The target is the bacterial flavin prenyltransferase UbiX: MNIVTAITGASGALYAQRFIQGLVAADVNVHLVISPLGRRLLADELGMDKIDLAVLAGSPRARITLYNYNDVGAKIASGSFLHDGMVIVPCSSNTLCSVAHGLGDNLISRAAGVCLKERRKLVLAHREMPLSPMDVTAYQVLTQAGAIVAPCNPGWYLNPTTISEVVDFVAGKLLDLIAVPHGLDTRWDPKNPRPPVRLFEPPIDADAPK

The starting design is a minibinder of 64 residues: SLSDEELVSENIPVTDTKLAFTDKDGNKYYRVDLPGFPEDKDDFYLVKTKDGAFSYVAASEIKR

Predicted complex (target, then binder):
Amino acid sequence: MNIVTAITGASGALYAQRFIQGLVAADVNVHLVISPLGRRLLADELGMDKIDLAVLAGSPRARITLYNYNDVGAKIASGSFLHDGMVIVPCSSNTLCSVAHGLGDNLISRAAGVCLKERRKLVLAHREMPLSPMDVTAYQVLTQAGAIVAPCNPGWYLNPTTISEVVDFVAGKLLDLIAVPHGLDTRWDPKNPRPPVRLFEPPIDADAPK
Amino acid sequence: SLSDEELVSENIPVTDTKLAFTDKDGNKYYRVDLPGFPEDKDDFYLVKTKDGAFSYVAASEIKR
Repeated sequence: MNIVTAITGASGALYAQRFIQGLVAADVNVHLVISPLGRRLLADELGMDKIDLAVLAGSPRARITLYNYNDVGAKIASGSFLHDGMVIVPCSSNTLCSVAHGLGDNLISRAAGVCLKERRKLVLAHREMPLSPMDVTAYQVLTQAGAIVAPCNPGWYLNPTTISEVVDFVAGKLLDLIAVPHGLDTRWDPKNPRPPVRLFEPPIDADAPK
Repeated sequence: SLSDEELVSENIPVTDTKLAFTDKDGNKYYRVDLPGFPEDKDDFYLVKTKDGAFSYVAASEIKR
């Protein structure tokens, strides 16, 4: 199984790392491209000043291949290279809009464009707050073209108590969308309900007036 | 192809910027240190494929 994965300059490096680790755990061959602002994202959010494929993958033995963002002739940008889907996580507005307009001046947008023309699975995990009008237009164009726009909007109904659980919601959803089996706890289970998260409540002061 | 200086400028972690060896297919191997995985006692290489892509391989997994 071969999955193309792209990291671009939107907040959410942990979503990318956890998604890649989900692919590796499923024994997927990962084909990775990182945009220049995606590299800055990894440095800023993960402290990864140099790309560390083993840390991204959670394994020193992962089958992960890093491609050059500027190599628009790489095999993953060819219709003749068969793969099982492409995920852009996180997806910046620049990448989202570039793909929606059919631009292909870099490897990420070119490979995404091949997915659209070949009717291959393309998932864009867009992250932005607030959305611009151009983001909304791109959502419409891309969904009408058969892509899946899956914004990095974690659900809270599983009552997460850790950052890992918030991250896992998004990563698990992306794995589900490309049909990769995973063991992340991202589905509601009525047999094991989690208690509501109670934060930002005033402290109980034993000395307070009655 | 990337020079050793270009390999470093791609911000790819290498413990030695000099080429360790090249296989029959033209793939170049650079020794790397992976400190986050102390339980794995193998040696690891960053591999630059003849097509300019990068991957990791454990020394024990290199075909003879």

The site lies mostly between K50 and D71 of the target. A loop carrying K50, I51 and D52 leads into the helical residues L53, A54 and V55, then a loop from G58 to R61 and a strand from I64 to Y67. Target R39 lies on another helix. All structures and outcomes here come from computation, and none has been measured in an experiment. Each trial makes one or two replacements in the best binder so far, called the reference, and compares the variant with it.

Trial 1 makes the replacement D40N in a binder loop. The starting design cannot be placed reliably on the target, so no contacts can be assigned to D40. For this variant, predicted affinity falls relative to the reference. It has no reliable placement either, which leaves the cost of removing the charge unexplained. D40 stays.

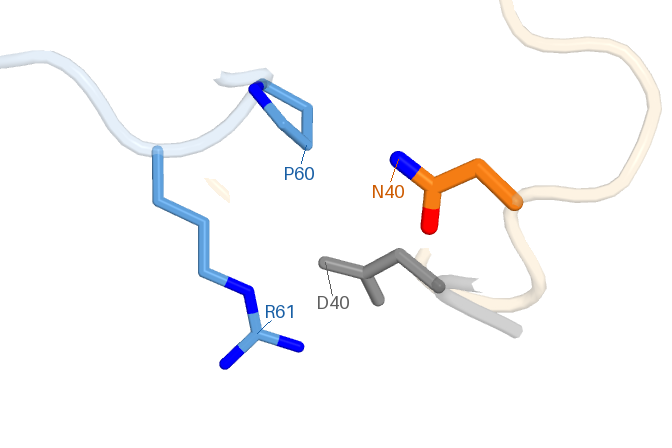
D40N near target P60 and R61, with the old side chain in gray, the new one in orange and target residues in blue. Here and below, any dashes link polar atoms that lie close in one sampled model; a bond that most other predictions lack is treated as absent in the text.

Trial 2 combines E10Q, at the end of the binder's first helix, with N11F in the loop that follows. Neither old residue has contacts that can be trusted. With this pair, predicted binding goes up sharply. The binder now takes a defined position, with Q10 forming a backbone-to-backbone hydrogen bond to target I51 and F11 resting against target I51, L53 and L66. A phenyl ring plausibly suits this hydrophobic cluster better than a polar amide, although the trial cannot separate the two replacements. Both enter the reference.

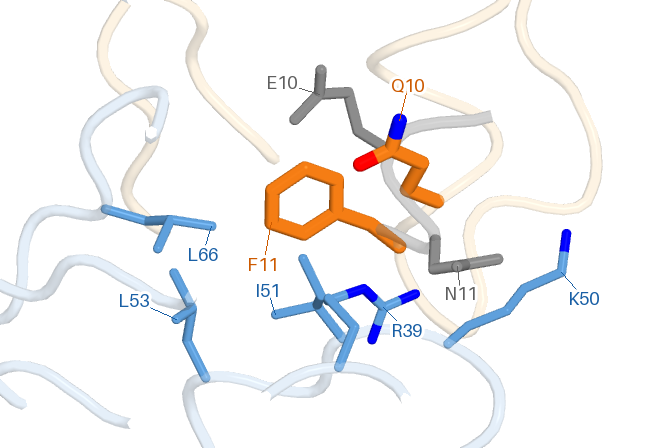
N11F and E10Q with target R39, K50, I51, L53 and L66, the old binder laid onto the new pose.

Trial 3 pairs F37R with Y56F. Binder F37, in a loop, lies against target A54, V55, G58, S59 and P60, while Y56, on the binder's fourth strand, touches target L53 and A54. The predicted outcome is a greatly destabilized complex. The variant no longer settles into a dependable position. Putting a charge in place of a well-packed ring may be responsible, as may losing the tyrosine hydroxyl. Neither replacement is kept.

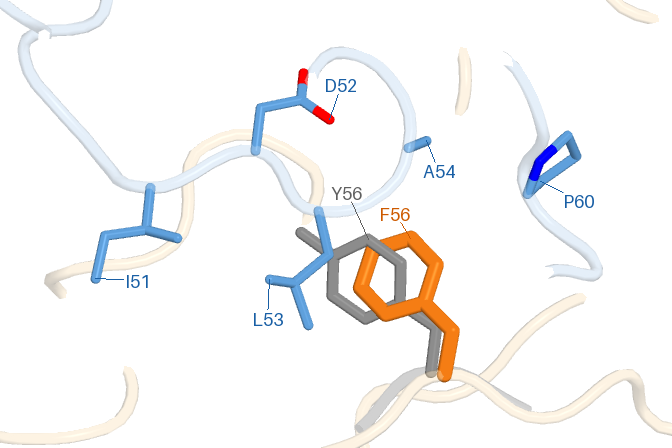
Y56F beside target I51, D52, L53, A54 and P60.

Trial 4 tests Q10G, removing the side chain of the helix residue whose backbone bonds to target I51. The way I read the prediction, Q10G is a non-event for binding. Glycine makes the same hydrogen bond, which needs only main-chain atoms. The glutamine side chain thus seems dispensable, pointing to N11F as the likelier source of the gain in trial 2, though removing the charge of E10 could also have helped. The reference keeps Q10.

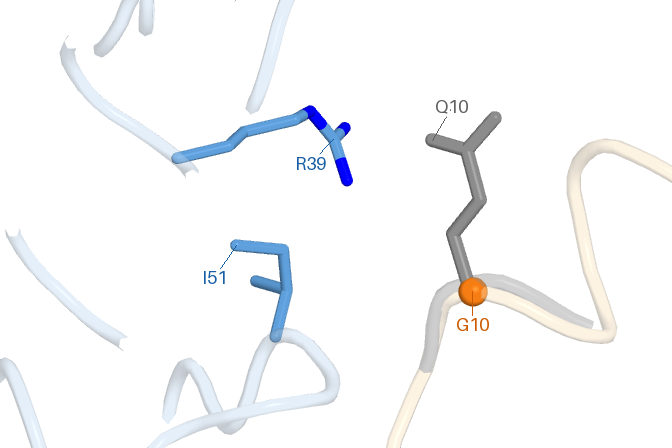
Q10G with target R39 and I51.

Trial 5 makes F44M on the binder's third strand, where the ring touches target P60 and R61. Against the target, the F44M form is predicted to perform worse than the reference. Methionine still reaches P60 but loses R61, and binder F37 slips away from target V55. A flexible chain probably covers the proline and arginine less well than a flat ring and gives its neighbors less support. F44 is retained.

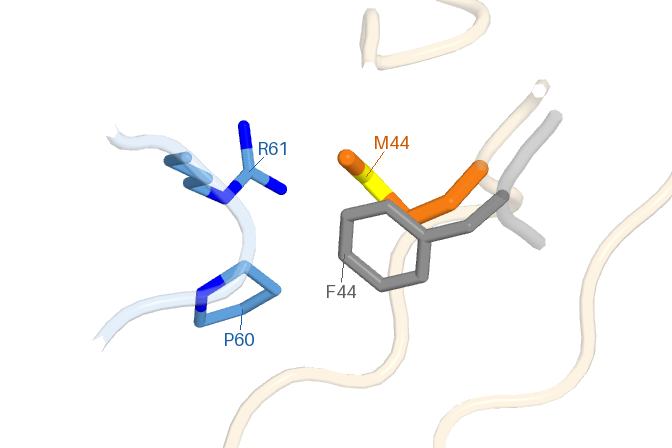
F44M with target P60 and R61.

Trial 6 introduces G36A at a binder loop position with no lasting target contact. For the G36A variant, computed affinity rises above that of the reference. The new methyl group only grazes target V55. So light a touch may not be the whole explanation, and alanine could also help by restricting the loop next to binder F37. G36A is carried forward.

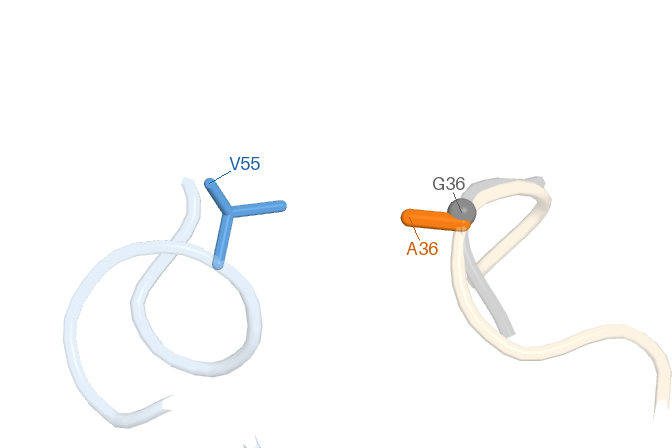
G36A next to target V55.

Trial 7 tries S9Y in the binder's first helix, where the serine backbone forms a hydrogen bond to target K50. What happens to modelled binding is that it goes down steeply, and the binder can no longer be placed with confidence. Although the old contact uses the backbone, the position evidently does not accept every side chain. A bulky tyrosine may not fit while the helix sits against the target. S9 stays.

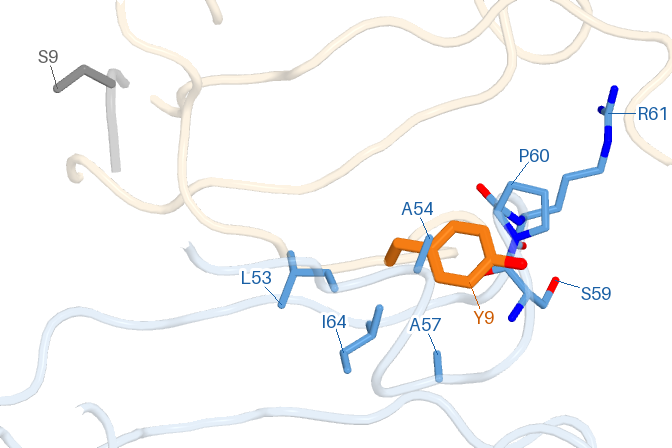
S9Y laid onto the earlier design's pose, with target L53, A54, A57, S59, P60, R61 and I64.

Trial 8 makes F37D, replacing the binder ring that spans target A54, V55, G58, S59 and P60. The computed outcome is a much less stable complex. Aspartate holds no steady contact, binder L34 loses target A54, and binder D40 loses target P60. A short, charged side chain is costly to shield from water and probably cannot cover this uncharged surface, so the surrounding loop loosens too. The reference keeps F37.

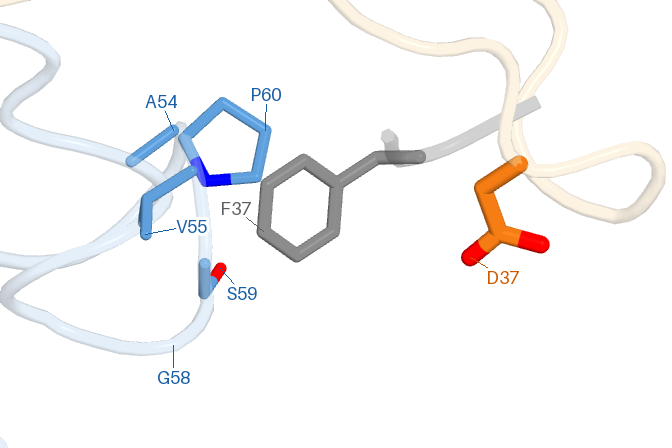
F37D with target A54, V55, G58, S59 and P60.

Trial 9 tests P13G in the loop after the binder's first helix, where proline makes no persistent contact with the target. As I see it, P13G is a predicted gain for binding. Glycine makes no such contact either, but neighboring I12 now packs against target I51, while binder L34 loses its contact with target A54. The effect appears indirect: releasing the backbone from proline's constraint may let the preceding residues fit better. P13G joins the reference.

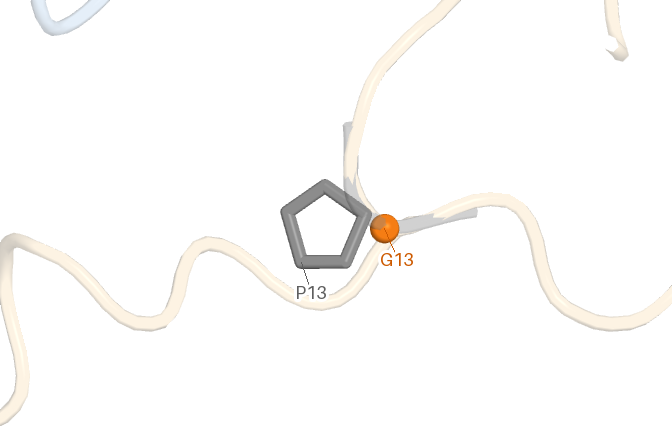
P13G, with no target residue close enough to be drawn.

Trial 10 makes I12S in the same loop. The isoleucine touches target K50, I51 and D52 and shares a backbone hydrogen bond with I51. The I12S form is expected to perform better against the target than the reference. Serine keeps that bond and the contacts with K50 and D52, giving up the packing against I51. Elsewhere, binder Y56 gains a hydrogen bond to the backbone of target L53. A small polar residue may suit the charged lysine and aspartate better and leave room for the binder to settle. I12S is adopted.

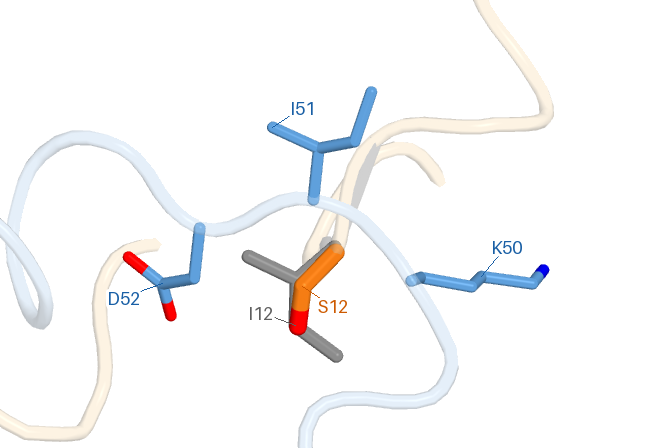
I12S with target K50, I51 and D52.

Trial 11 introduces F54N on the binder's fourth strand, whose backbone pairs here with that of target L66. For this variant, predicted affinity drops below that of the reference. Asparagine preserves the hydrogen bond, so the contacts do not explain the loss. One possibility is that asparagine, a poorer strand former than phenylalanine, holds the strand less firmly in shape. F54 remains.

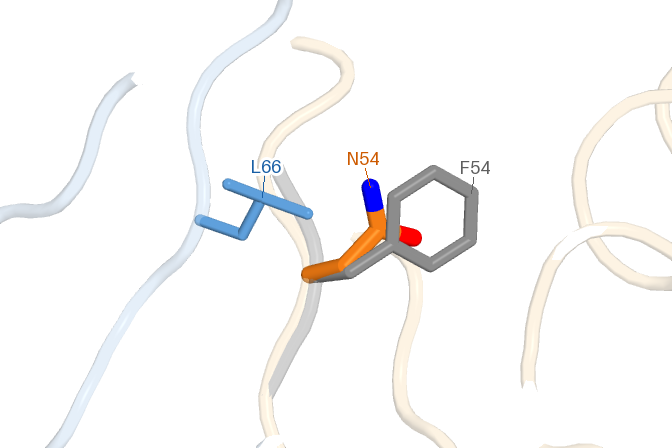
F54N opposite target L66.

Trial 12 tries F37Y, adding a hydroxyl to the binder ring that lies on target A54, V55, G58, S59 and P60. With F37Y, predicted binding stays about where it is. Tyrosine packs against all of these except V55 and forms hydrogen bonds to the target backbone at A54, G58 and S59. The new bonds may only repay the lost contact and the cost of taking polar groups out of water, a reminder that added hydrogen bonds need not improve a design. The reference is unchanged.

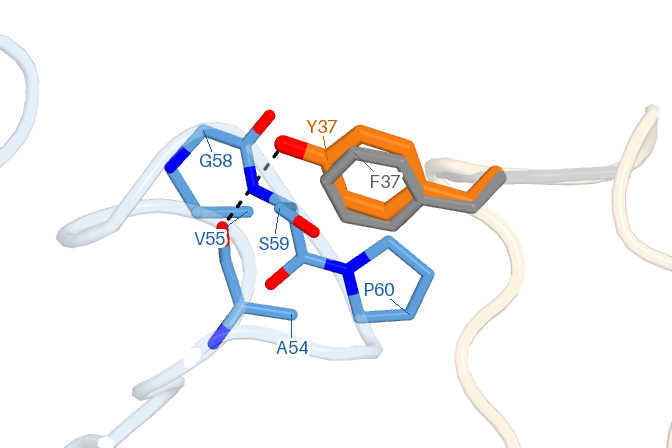
F37Y with target A54, V55, G58, S59 and P60.

Trial 13 makes F37L, exchanging the same ring, with its reach from target A54 to P60, for a branched aliphatic chain. In the model, this destabilizes the complex. Leucine touches only target P60, binder D40 loses that proline, and binder Y56 loses its hydrogen bond to target L53. Hydrophobicity alone seems insufficient here. Taken with the aspartate and tyrosine variants, the result suggests a need for a broad aromatic face. F37 is kept.

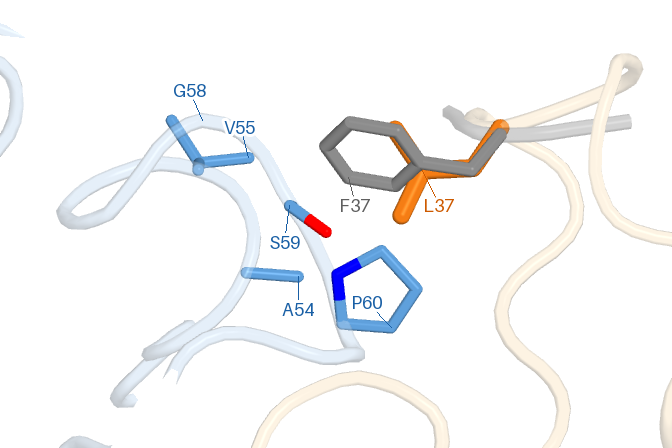
F37L with target A54, V55, G58, S59 and P60.

Trial 14 tests F11K, where the binder's ring meets target I51, L53 and L66. I read F11K as a heavy loss for predicted binding. No trustworthy bound arrangement remains. Lysine presumably fails to cover these hydrophobic side chains and brings a charge they cannot satisfy, which agrees with the uncertain placement of the designs carrying polar N11. The reference keeps F11.

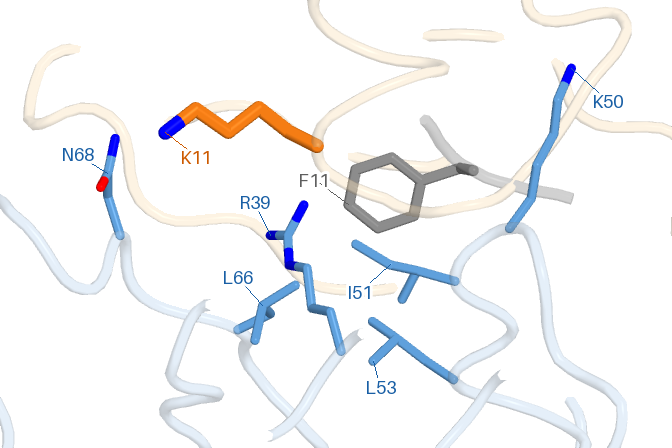
F11K laid onto the earlier design's pose, with target R39, K50, I51, L53, L66 and N68.

Trial 15 introduces L34F at a binder loop position that touches target A54 and P60 in the current reference. The L34F form is computed to perform on a par with the reference. Phenylalanine reaches the same residues, while binder S12 loses its packing against target K50 and binder D40 against target P60. The larger side chain appears to be accommodated without finding new partners. L34 stays.

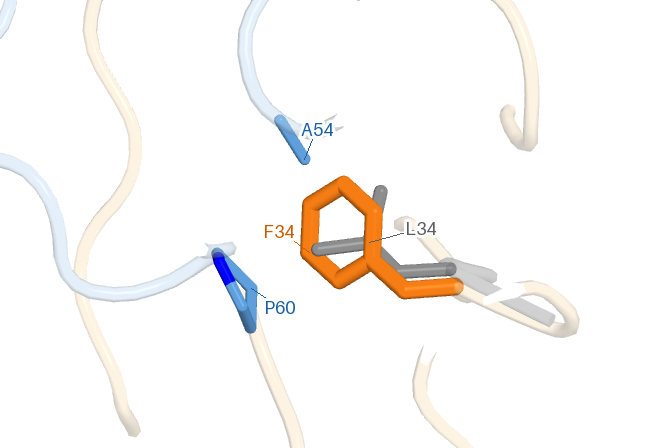
L34F with target A54 and P60.

Trial 16 combines F11W and F54T. Binder F11 sits against target I51, L53 and L66, and binder F54 pairs with the backbone of L66. For the double variant, expected affinity falls relative to the reference. Both new residues preserve those contacts. Binder S12 gains a hydrogen bond to target D52, and binder Y56 both touches D52 and bonds to the backbone of target I51. However, S12 loses target K50, and binder L34 and D40 lose target P60. The larger indole may shift the binder, or threonine may serve less well at position 54, and the two cannot be told apart here. Neither is carried forward.

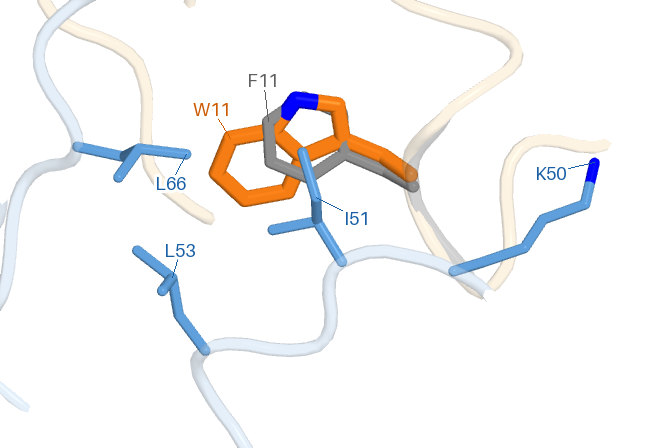
F11W with target K50, I51, L53 and L66.

Trial 17 pairs F37V with F44Y. Binder F37 covers target A54, V55 and G58 through P60, and binder F44 lies against target P60 and R61. The modelled outcome is a less stable complex. Y44 keeps its packing and adds a hydrogen bond to R61, but V37 has no sustained contact. Binder L34 and D40 also lose target P60, and binder Y56 loses its bond to target L53. The resemblance to F37L makes valine the likelier cause, though F44Y is not tested alone. Both replacements are set aside.

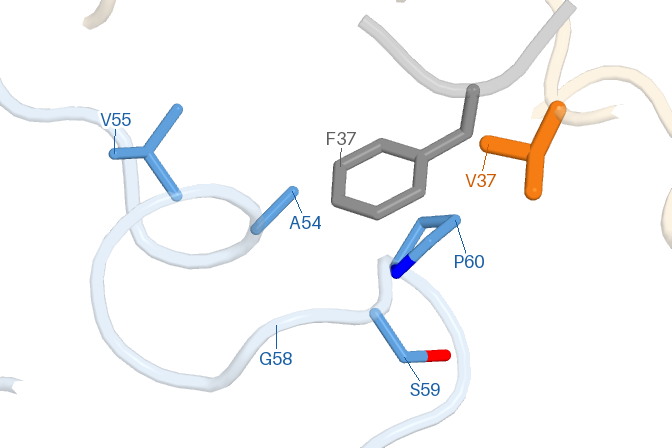
F37V with target A54, V55, G58, S59 and P60.

The best design of the series is the reference established in trial 10. It carries E10Q, N11F, I12S, P13G and G36A, has a confidently modelled interface, and is predicted to bind far better than the start.

Its sequence is: SLSDEELVSQFSGVTDTKLAFTDKDGNKYYRVDLPAFPEDKDDFYLVKTKDGAFSYVAASEIKR

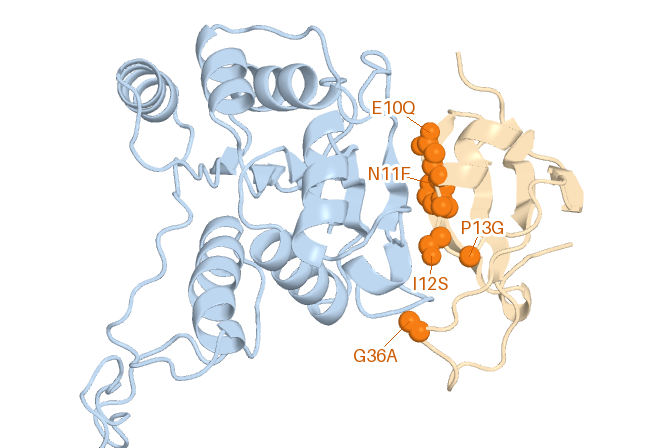
The whole final complex, with the target in pale blue, the binder in pale orange and the side chains that differ from the start as orange spheres.

The predictions favor a binder with two aromatic anchors. Phenylalanine at position 11 covers target I51, L53 and L66, and phenylalanine or tyrosine at position 37 spans the target surface from A54 to P60. In support, binder F44 lies against target P60 and R61, binder Y56 against target L53 and A54, and either leucine or phenylalanine serves at position 34. Binder D40, D42 and E61 form salt bridges with target R61 in the final model, although no trial isolates their value in that complex.

Backbone hydrogen bonds tie binder positions 9, 10 and 12 to target K50 and I51, and position 54 to target L66. Side chains can still matter at these positions: the models prefer serine at 9 and 12 and phenylalanine at 54, while 10 accepts glutamine or glycine. Near the anchors, they favor glycine at 13 and alanine at 36. They argue against a charged residue at either anchor, a smaller aliphatic side chain at 37, methionine at 44, asparagine at 54 and the bulk of tyrosine at 9.